# Editing a minibinder against membrane-bound lytic murein transglycosylase F

The target is membrane-bound lytic murein transglycosylase F from a bioreactor metagenome.

Target sequence, possibly a single domain: MQVLPSTAKKFDIVDLYDPEQNIKAGTLFIKRLTSLYNSHEIDSVNRVKFILAAYNAGEGRVEDIRRAADYKKINRFEWDSLKQVIPYMSIHGELPEELLRHGKFKGTETINFVDEILNRYENYKMLVKK

Starting binder: LSLFDFDFDLDSDSGSGSGAERFRRAVEAFMSAIRRAKENPEYADLFEDFDPDDPEDRAAVLIYLAIFNSL

Computed backbone of the complex, before any changes:
């Protein structure tokens, strides 16, 4: 409770050790990412995968992946298709550098994060069903 | 110390029927707390963009909880 950059006003700072404020901050961030991937071309399962990828790697990284997919003529609306592009993003000379506005990307952590969290989310959905 | 007791751990007890019911109650308690906060002028802005009756907003909570339990 009392970690603090300390000189901060209590009421003006989101206390991330406060469970309600932590959940609020995280939930609103997820809602913002949901809006970012709210497109009729992206189905609800892929939208969750994009949200998770953006949470882990950043929105800009996901944009880089999707630009690289466009260059490779790969479907930019399906996460499983986008994963095919990711290996090229860590290899010098495989993609025009202007496509990688956030630099080289090693996507192993992000791929594993999406798989793990998606599985947990699907289980939670089953637990609250009904 | 909070409306949601973060001591429940669904990763370690996914096979229990009482665990599932406990999880559902915790989620509904969280939604009820939001409804009360939205009625309080001091906190209304905190959850202005969240509707606890909207299925997509409820899904955002589940996604967050899935992420939180991975940290």
């Amino acid at each position: 409770m009392q970690v603090l950059p300390s000189t901060a006003k209590k009421f003006d700072i989101v206390d991330l050790y406060d469970p309600e404020q932590n959940i609020k901050a995280g939930t609103l961030f997820i809602k913002r990412l949901t809006s970012l991937y709210n497109s009729h071309e992206i189905d609800s399962v892929n939208r969750v995968k994009f949200i998770l990828a953006a949470y882990n790697a950043g929105e800009g990284r996901v944009e880089d992946i999707r630009r690289a997919a466009d260059y490779k003529k790969i479907n930019r609306f399906e996460w499983d298709s986008l994963k095919q592009v990711i290996p090229y993003m860590s290899i010098h000379g495989e993609l025009p550098e202007e496509l990688l506005r956030h630099g080289k990307f090693k996507g192993t952590e992000t791929i594993n994060f999406v798989d793990e969290i998606l599985n947990r989310y699907e289980n939670y959905k089953m637990l609250v069903k009904k | 110390l909070s409306l949601f007791d973060f001591d429940f751990d669904l990763d370690s007890d996914s096979g229990s029927g009482s665990g599932a019911e406990r999880f559902r109650r915790a989620v509904e308690a969280f939604m009820s707390a939001i409804r009360r906060a939205k009625e309080n002028p001091e906190y209304a802005d905190l959850f202005e963009d969240f509707d606890p009756d909207d299925p997509e907003d409820r899904a955002a909570v589940l996604i967050y909880l899935a992420i939180f339990n991975s940290l």

Every structure and binding outcome here is a computational prediction, not a measurement.

## Step 1

What happens on changing the binder's loop residue Phe47 to Tyr and, in helix 2, Tyr64 to Asn?

The pair scores above the start and becomes the working design. Tyr64 hydrogen-bonds to target Asn22, whereas Asn64 bonds to target Thr27 and the backbone of Ile23. The ring at 47 moves from target Lys24 to Leu28. A short amide plausibly suits these polar partners, but neither edit is tested alone.

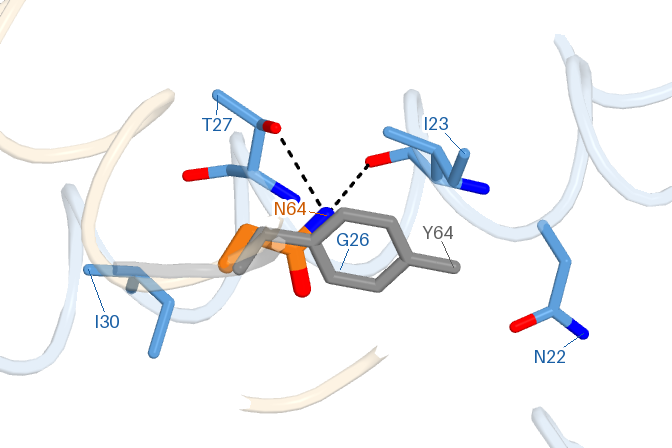
Tyr64 to Asn near target Asn22, Ile23 and Thr27, with the old side chain gray, the new one orange and target residues blue. Dashes in these pictures mark polar contacts in a single prediction; a bond that most other predictions lack is treated as absent in the text.

## Step 2

How does the binder fare with the loop edits Leu46 to Tyr and Tyr47 to Lys?

It ranks far lower, and both edits are dropped. Tyr46 keeps leucine's contact with target Phe11 but loses Asp12. Lys47 gives up target Leu28 and finds no lasting partner. Trading a ring for a flexible, charged chain may remove useful packing, though position 46 could share the blame.

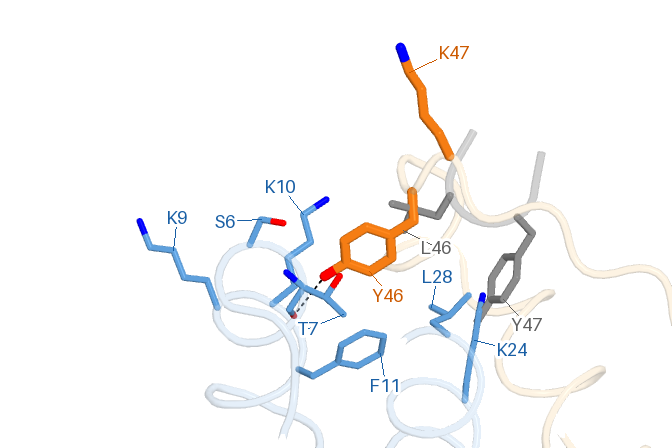
Leu46 to Tyr and Tyr47 to Lys, with target Phe11, Lys24 and Leu28.

## Step 3

What follows from Ile63 to His and Ile67 to Leu in the binder's helix 2?

These edits are expected to hurt badly and are discarded. In the working design, Ile63 lies against target Ile30, Val48 and Tyr121, while Ile67 meets Leu52, Tyr55, Phe113 and Ile117. The edited binder cannot be placed reliably. Polar histidine probably suits this hydrophobic surface poorly, although leucine's different branching may also matter.

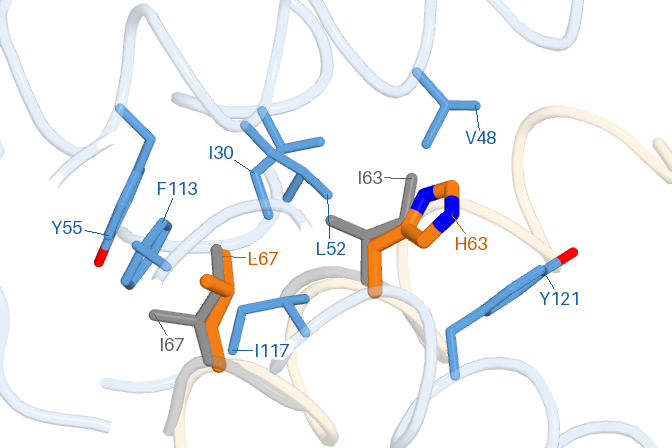
Ile63 to His and Ile67 to Leu, with target Ile30, Leu52, Phe113 and Tyr121.

## Step 4

What is the effect of Phe23 to Tyr in the binder's helix 1, with Ser70 to Gly in its tail?

The variant scores below the working design and is set aside. Phe23 touches target Tyr124, Leu127 and Val128; Tyr23 loses Leu127, which binder Ala20 picks up. Position 70 only grazes the target either way, while binder Leu65 and Phe68 lose their packing. A hydroxyl near nonpolar groups or a looser tail could be responsible.

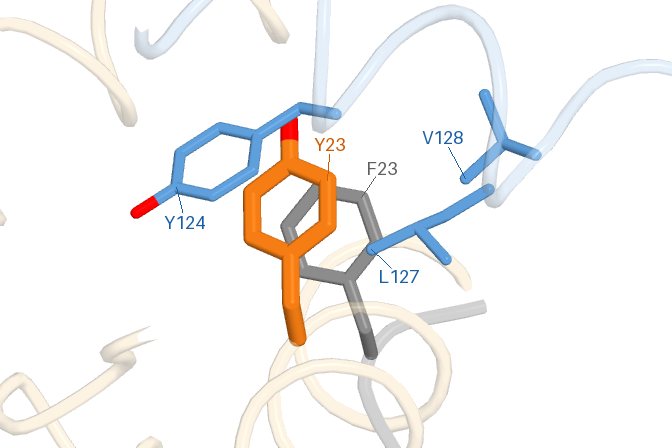
Phe23 to Tyr beside target Tyr124, Leu127 and Val128.

## Step 5

How does Leu65 to Tyr, in the binder's helix 2, do alone?

It is predicted to destabilize the complex, so leucine stays. Both side chains rest against target Tyr124. Elsewhere, binder Tyr47 loses target Leu28, while binder Leu3 and Ala60 gain target Glu20 and Lys31, respectively. These mixed changes offer no clear explanation.

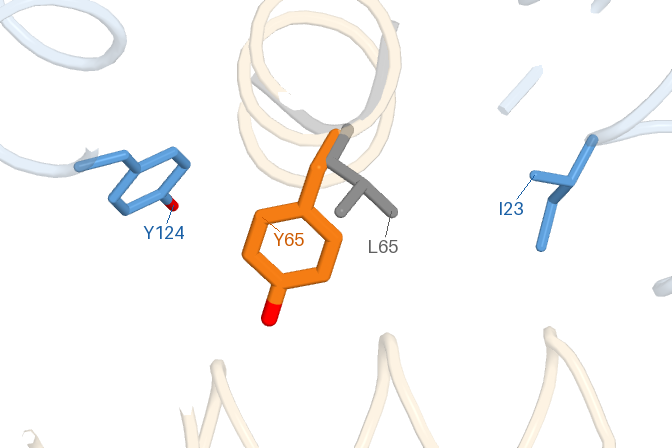
Leu65 to Tyr, with target Ile23 and Tyr124.

## Step 6

What does Leu1 to Asp do at the binder's N-terminus?

The ranking is about the same, and the edit is not adopted. The pose shifts, but neither residue holds a consistent contact with the target. The added charge probably has no partner to attract or repel.

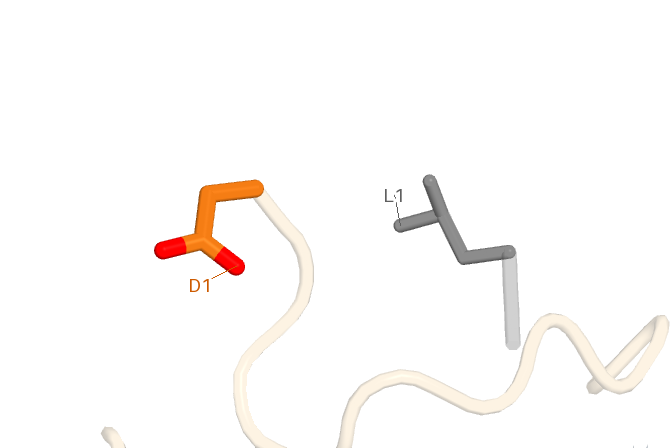
Leu1 to Asp, with the old binder overlaid on the new pose and no target residue near enough to draw.

## Step 7

Where does Ile63 to Lys, in helix 2, leave the binder?

It scores far below the working design, which keeps Ile63. Isoleucine's packing against target Ile30, Val48 and Tyr121 gives way to a complex with no dependable arrangement. Burying a charge among nonpolar groups is costly, and this lone edit suggests that position 63 needs a hydrophobic side chain.

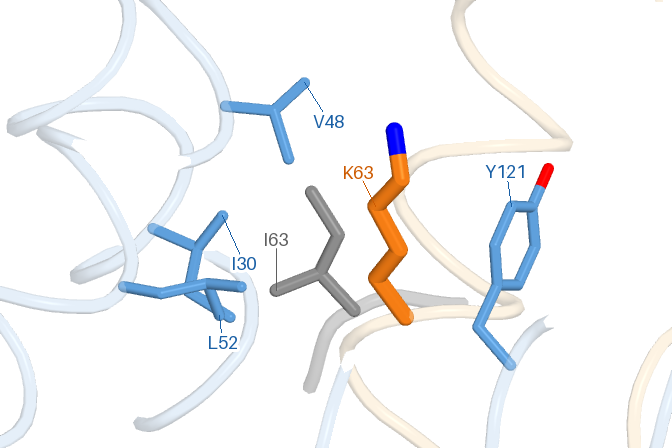
Ile63 to Lys, with target Ile30, Val48, Leu52 and Tyr121.

## Step 8

What comes of combining Leu65 to Tyr, Phe68 to Tyr and Ser70 to Val near the binder's C-terminus?

The combination ranks higher and becomes the working design. In a shifted pose, Val70 lies against target Tyr124, and both Val70 and binder Leu71 make backbone hydrogen bonds to it. Binder Asn69 switches its hydrogen bond from target Tyr124 to Arg120. Tyr65 stays on target Tyr124, while Tyr68 leaves target Ile23 and merely brushes Tyr55.

The better-anchored tail is a plausible cause, though Val70 is not tested alone. Tyr65 is unfavorable by itself in step 5, so it may be a passenger here or depend on its companions.

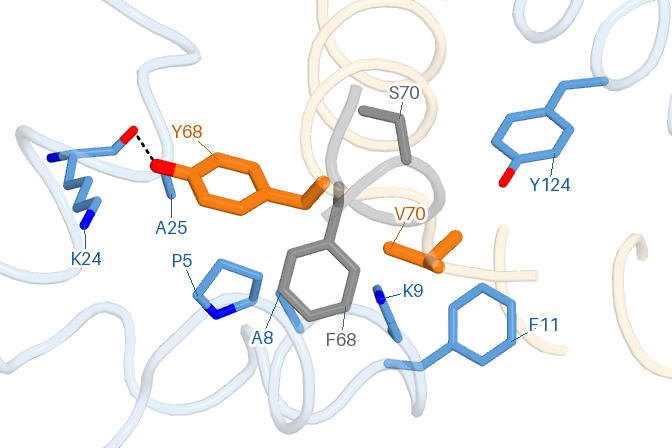
Phe68 to Tyr and Ser70 to Val, with target residues including Phe11, Lys24 and Tyr124.

## Step 9

How does the complex respond to Asp57 to Gly in the binder's helix 2?

The edit is predicted to destabilize it severely and is rejected. Asp57 lies along target Lys31 and forms a salt bridge with it; with glycine, the binder's placement becomes uncertain. Glycine both removes the charge and tends to weaken helices, and either effect could contribute.

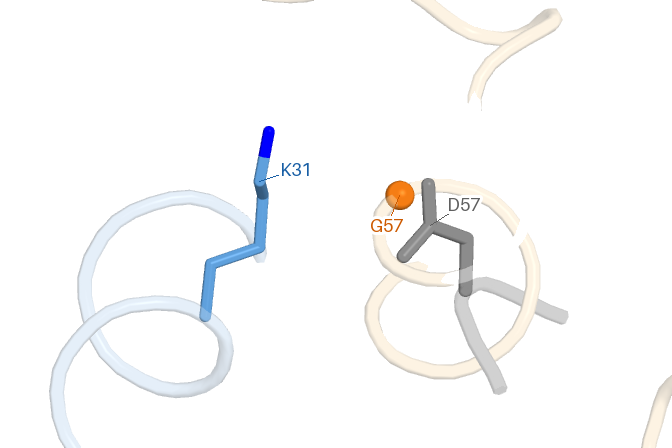
Asp57 to Gly, with target Lys31.

## Step 10

What results from the binder edits Leu1 to Asn, Tyr47 to Arg and Tyr65 to Pro?

The design ranks far lower, and none is kept. Beforehand, Tyr65 touches target Tyr124, while loop residues Leu1 and Tyr47 have no stable partner. Afterward, no trustworthy pose emerges. Proline is the natural suspect, since it lacks the backbone hydrogen-bond donor that helix 2 would use, but the other edits cannot be cleared.

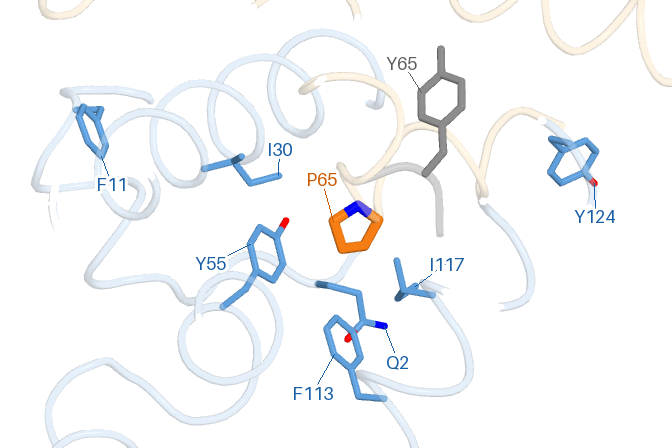
Tyr65 to Pro, with target residues including Ile117 and Tyr124.

## Step 11

With one edit in each binder helix, how do Phe23 to Leu and Tyr65 to Met fare?

Together they are expected to help, and both enter the working design. Leu23 retains target Tyr124, Leu127 and Val128, and Met65 retains Tyr124. The pose shifts, bringing binder Ala20 against target Leu127. Slimmer nonpolar side chains may let the helices settle more snugly, though the separate contributions are unknown.

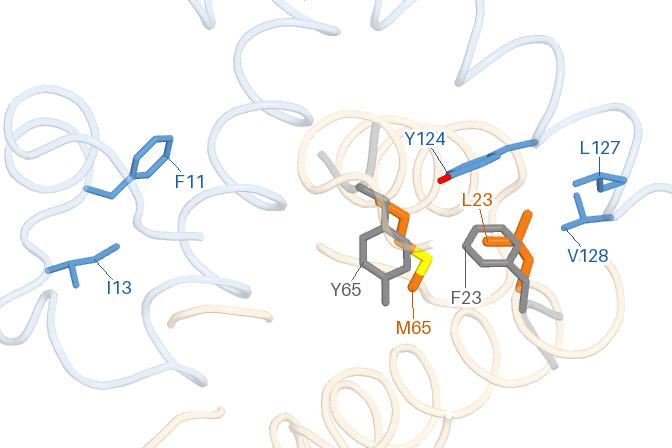
Phe23 to Leu and Tyr65 to Met, with target Tyr124, Leu127 and Val128.

## Step 12

What about Leu62 to Tyr in the binder's helix 2?

This scores far below the working design, so Leu62 remains. Leucine nestles among target Tyr121, Tyr124, Lys125 and Val128, whereas tyrosine keeps only Tyr121. The binder shifts, and its Met65 loses target Tyr124. The larger ring probably cannot fit leucine's space, and new contacts elsewhere do not appear to compensate.

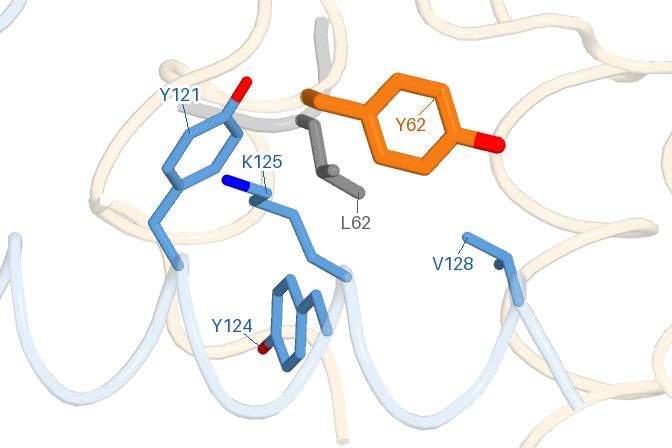
Leu62 to Tyr, with target Tyr121, Tyr124, Lys125 and Val128.

## Step 13

What does Tyr47 to Trp do in the loop between the binder's helices?

It is predicted to stabilize the complex and joins the working design. At this stage Tyr47 touches target Lys24 and Leu28; tryptophan keeps these and adds Thr27. As the pose adjusts, binder Leu46 gains target Phe11, and binder Asn64 gains packing against target Ile23 while binder Phe4 loses it. The broader indole ring likely covers this target helix more fully.

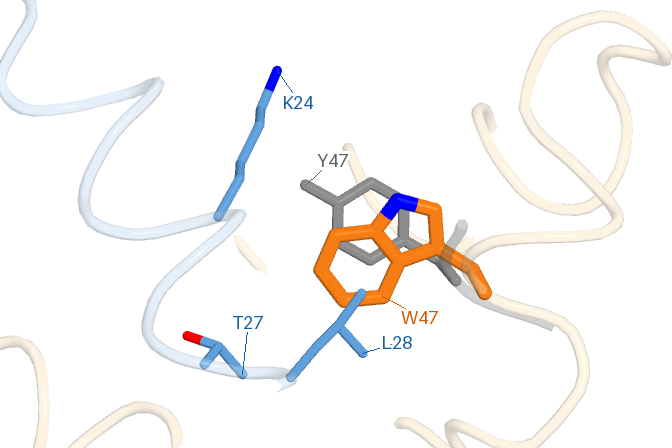
Tyr47 to Trp beside target Lys24, Thr27 and Leu28.

## Step 14

How does the binder rank with Gly19 to Asp in helix 1, Trp47 to Tyr in the loop and Asn69 to Gln in the tail?

It ranks lower, and the working design stands. Asp19 gains a contact with target Leu127, but Tyr47 loses target Thr27. Gln69 still touches target Arg120, without asparagine's hydrogen bond. Undoing step 13 probably explains some of the decline, and the missing bond may add to it.

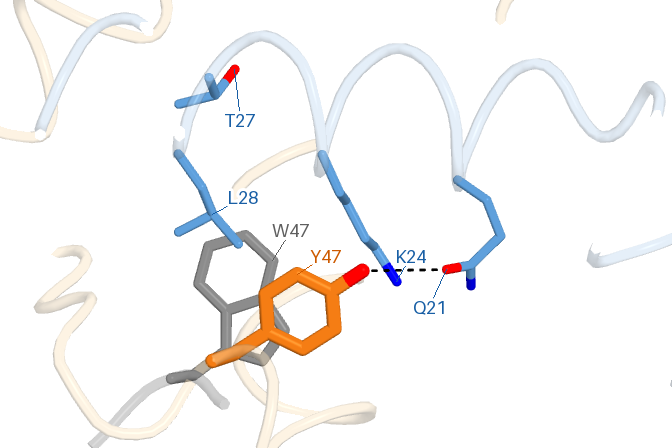
Trp47 to Tyr, with target Gln21, Lys24, Thr27 and Leu28.

## Step 15

What if Trp47 to Tyr comes with Ile63 to Leu in the binder's helix 2?

The pair is expected to hurt and is not carried forward. Tyr47 again loses target Thr27. Leu63 keeps target Ile30 and Tyr121 and adds Val48 and Leu52, while binder Leu62 loses target Val128. Removing tryptophan could account for the result, so leucine at 63 is not shown to be harmful itself.

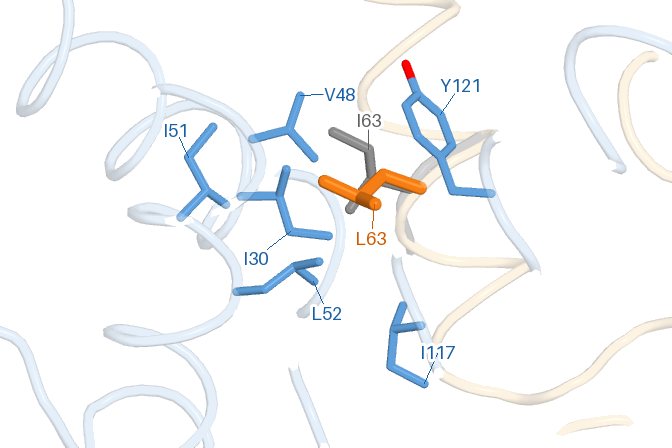
Ile63 to Leu, with target Ile30, Val48, Leu52 and Tyr121.

## Step 16

What is the outcome of Leu1 to Asp at the binder's N-terminus with Tyr68 to Gln in helix 2?

The variant scores about level with the working design, which is retained. Position 1 still has no lasting target contact. Tyr68 rests against target Asn22 and Ile23, whereas Gln68 only skims Ile23 and Tyr55. Since Asp1 alone is neutral in step 6, the ring at 68 seems to contribute little.

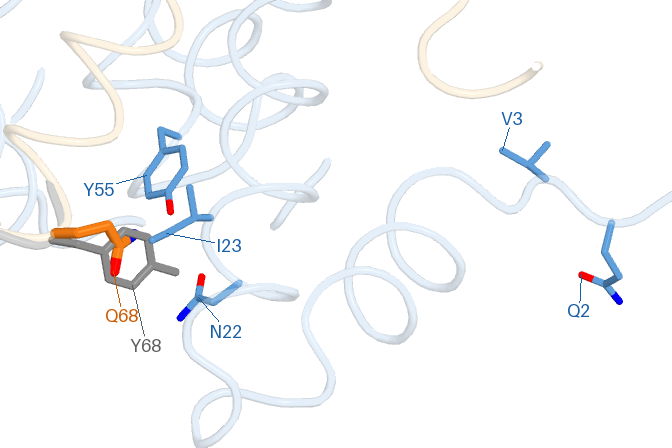
Tyr68 to Gln, with target Asn22, Ile23 and Tyr55.

## The resulting design

The best design is the one from step 13, which ranks far higher than the start. Its net edits are Phe23 to Leu, Phe47 to Trp, Tyr64 to Asn, Leu65 to Met, Phe68 to Tyr and Ser70 to Val, and its interface is predicted with confidence.

Final binder: LSLFDFDFDLDSDSGSGSGAERLRRAVEAFMSAIRRAKENPEYADLWEDFDPDDPEDRAAVLINMAIYNVL

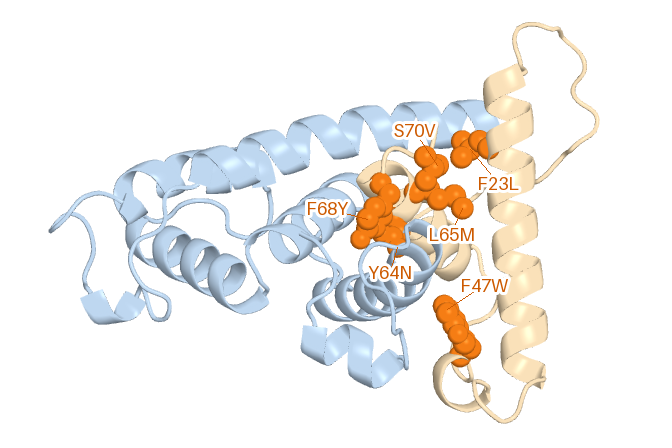
The whole final complex, with the target pale blue, the binder pale orange and side chains that differ from the start as orange spheres.

## What this target wants

The predictions favor a nonpolar face on the binder's helix 2: Leu62 against target Tyr121 and Val128, Ile63 against target Ile30, and Ile67 against target Leu52, Tyr55 and Phe113. Around target Tyr124, they prefer binder Leu23 and Met65, as a pair, to aromatic rings. At binder position 47 they favor a broad ring, with tryptophan spanning target Lys24, Thr27 and Leu28.

The favored designs also have polar anchors: binder Asp57 pairs with target Lys31, binder Asn64 with target Ile23 and Thr27, and the binder's tail with target Arg120 and Tyr124. Of these, only Asp57 is tested alone. Binder positions 1 and 68 appear tolerant.

In the binder, the predictions argue most clearly against lysine at 63, tyrosine at 62 and glycine at 57. Combined edits also cast doubt on histidine at 63, proline at 65 and positive charges at 47.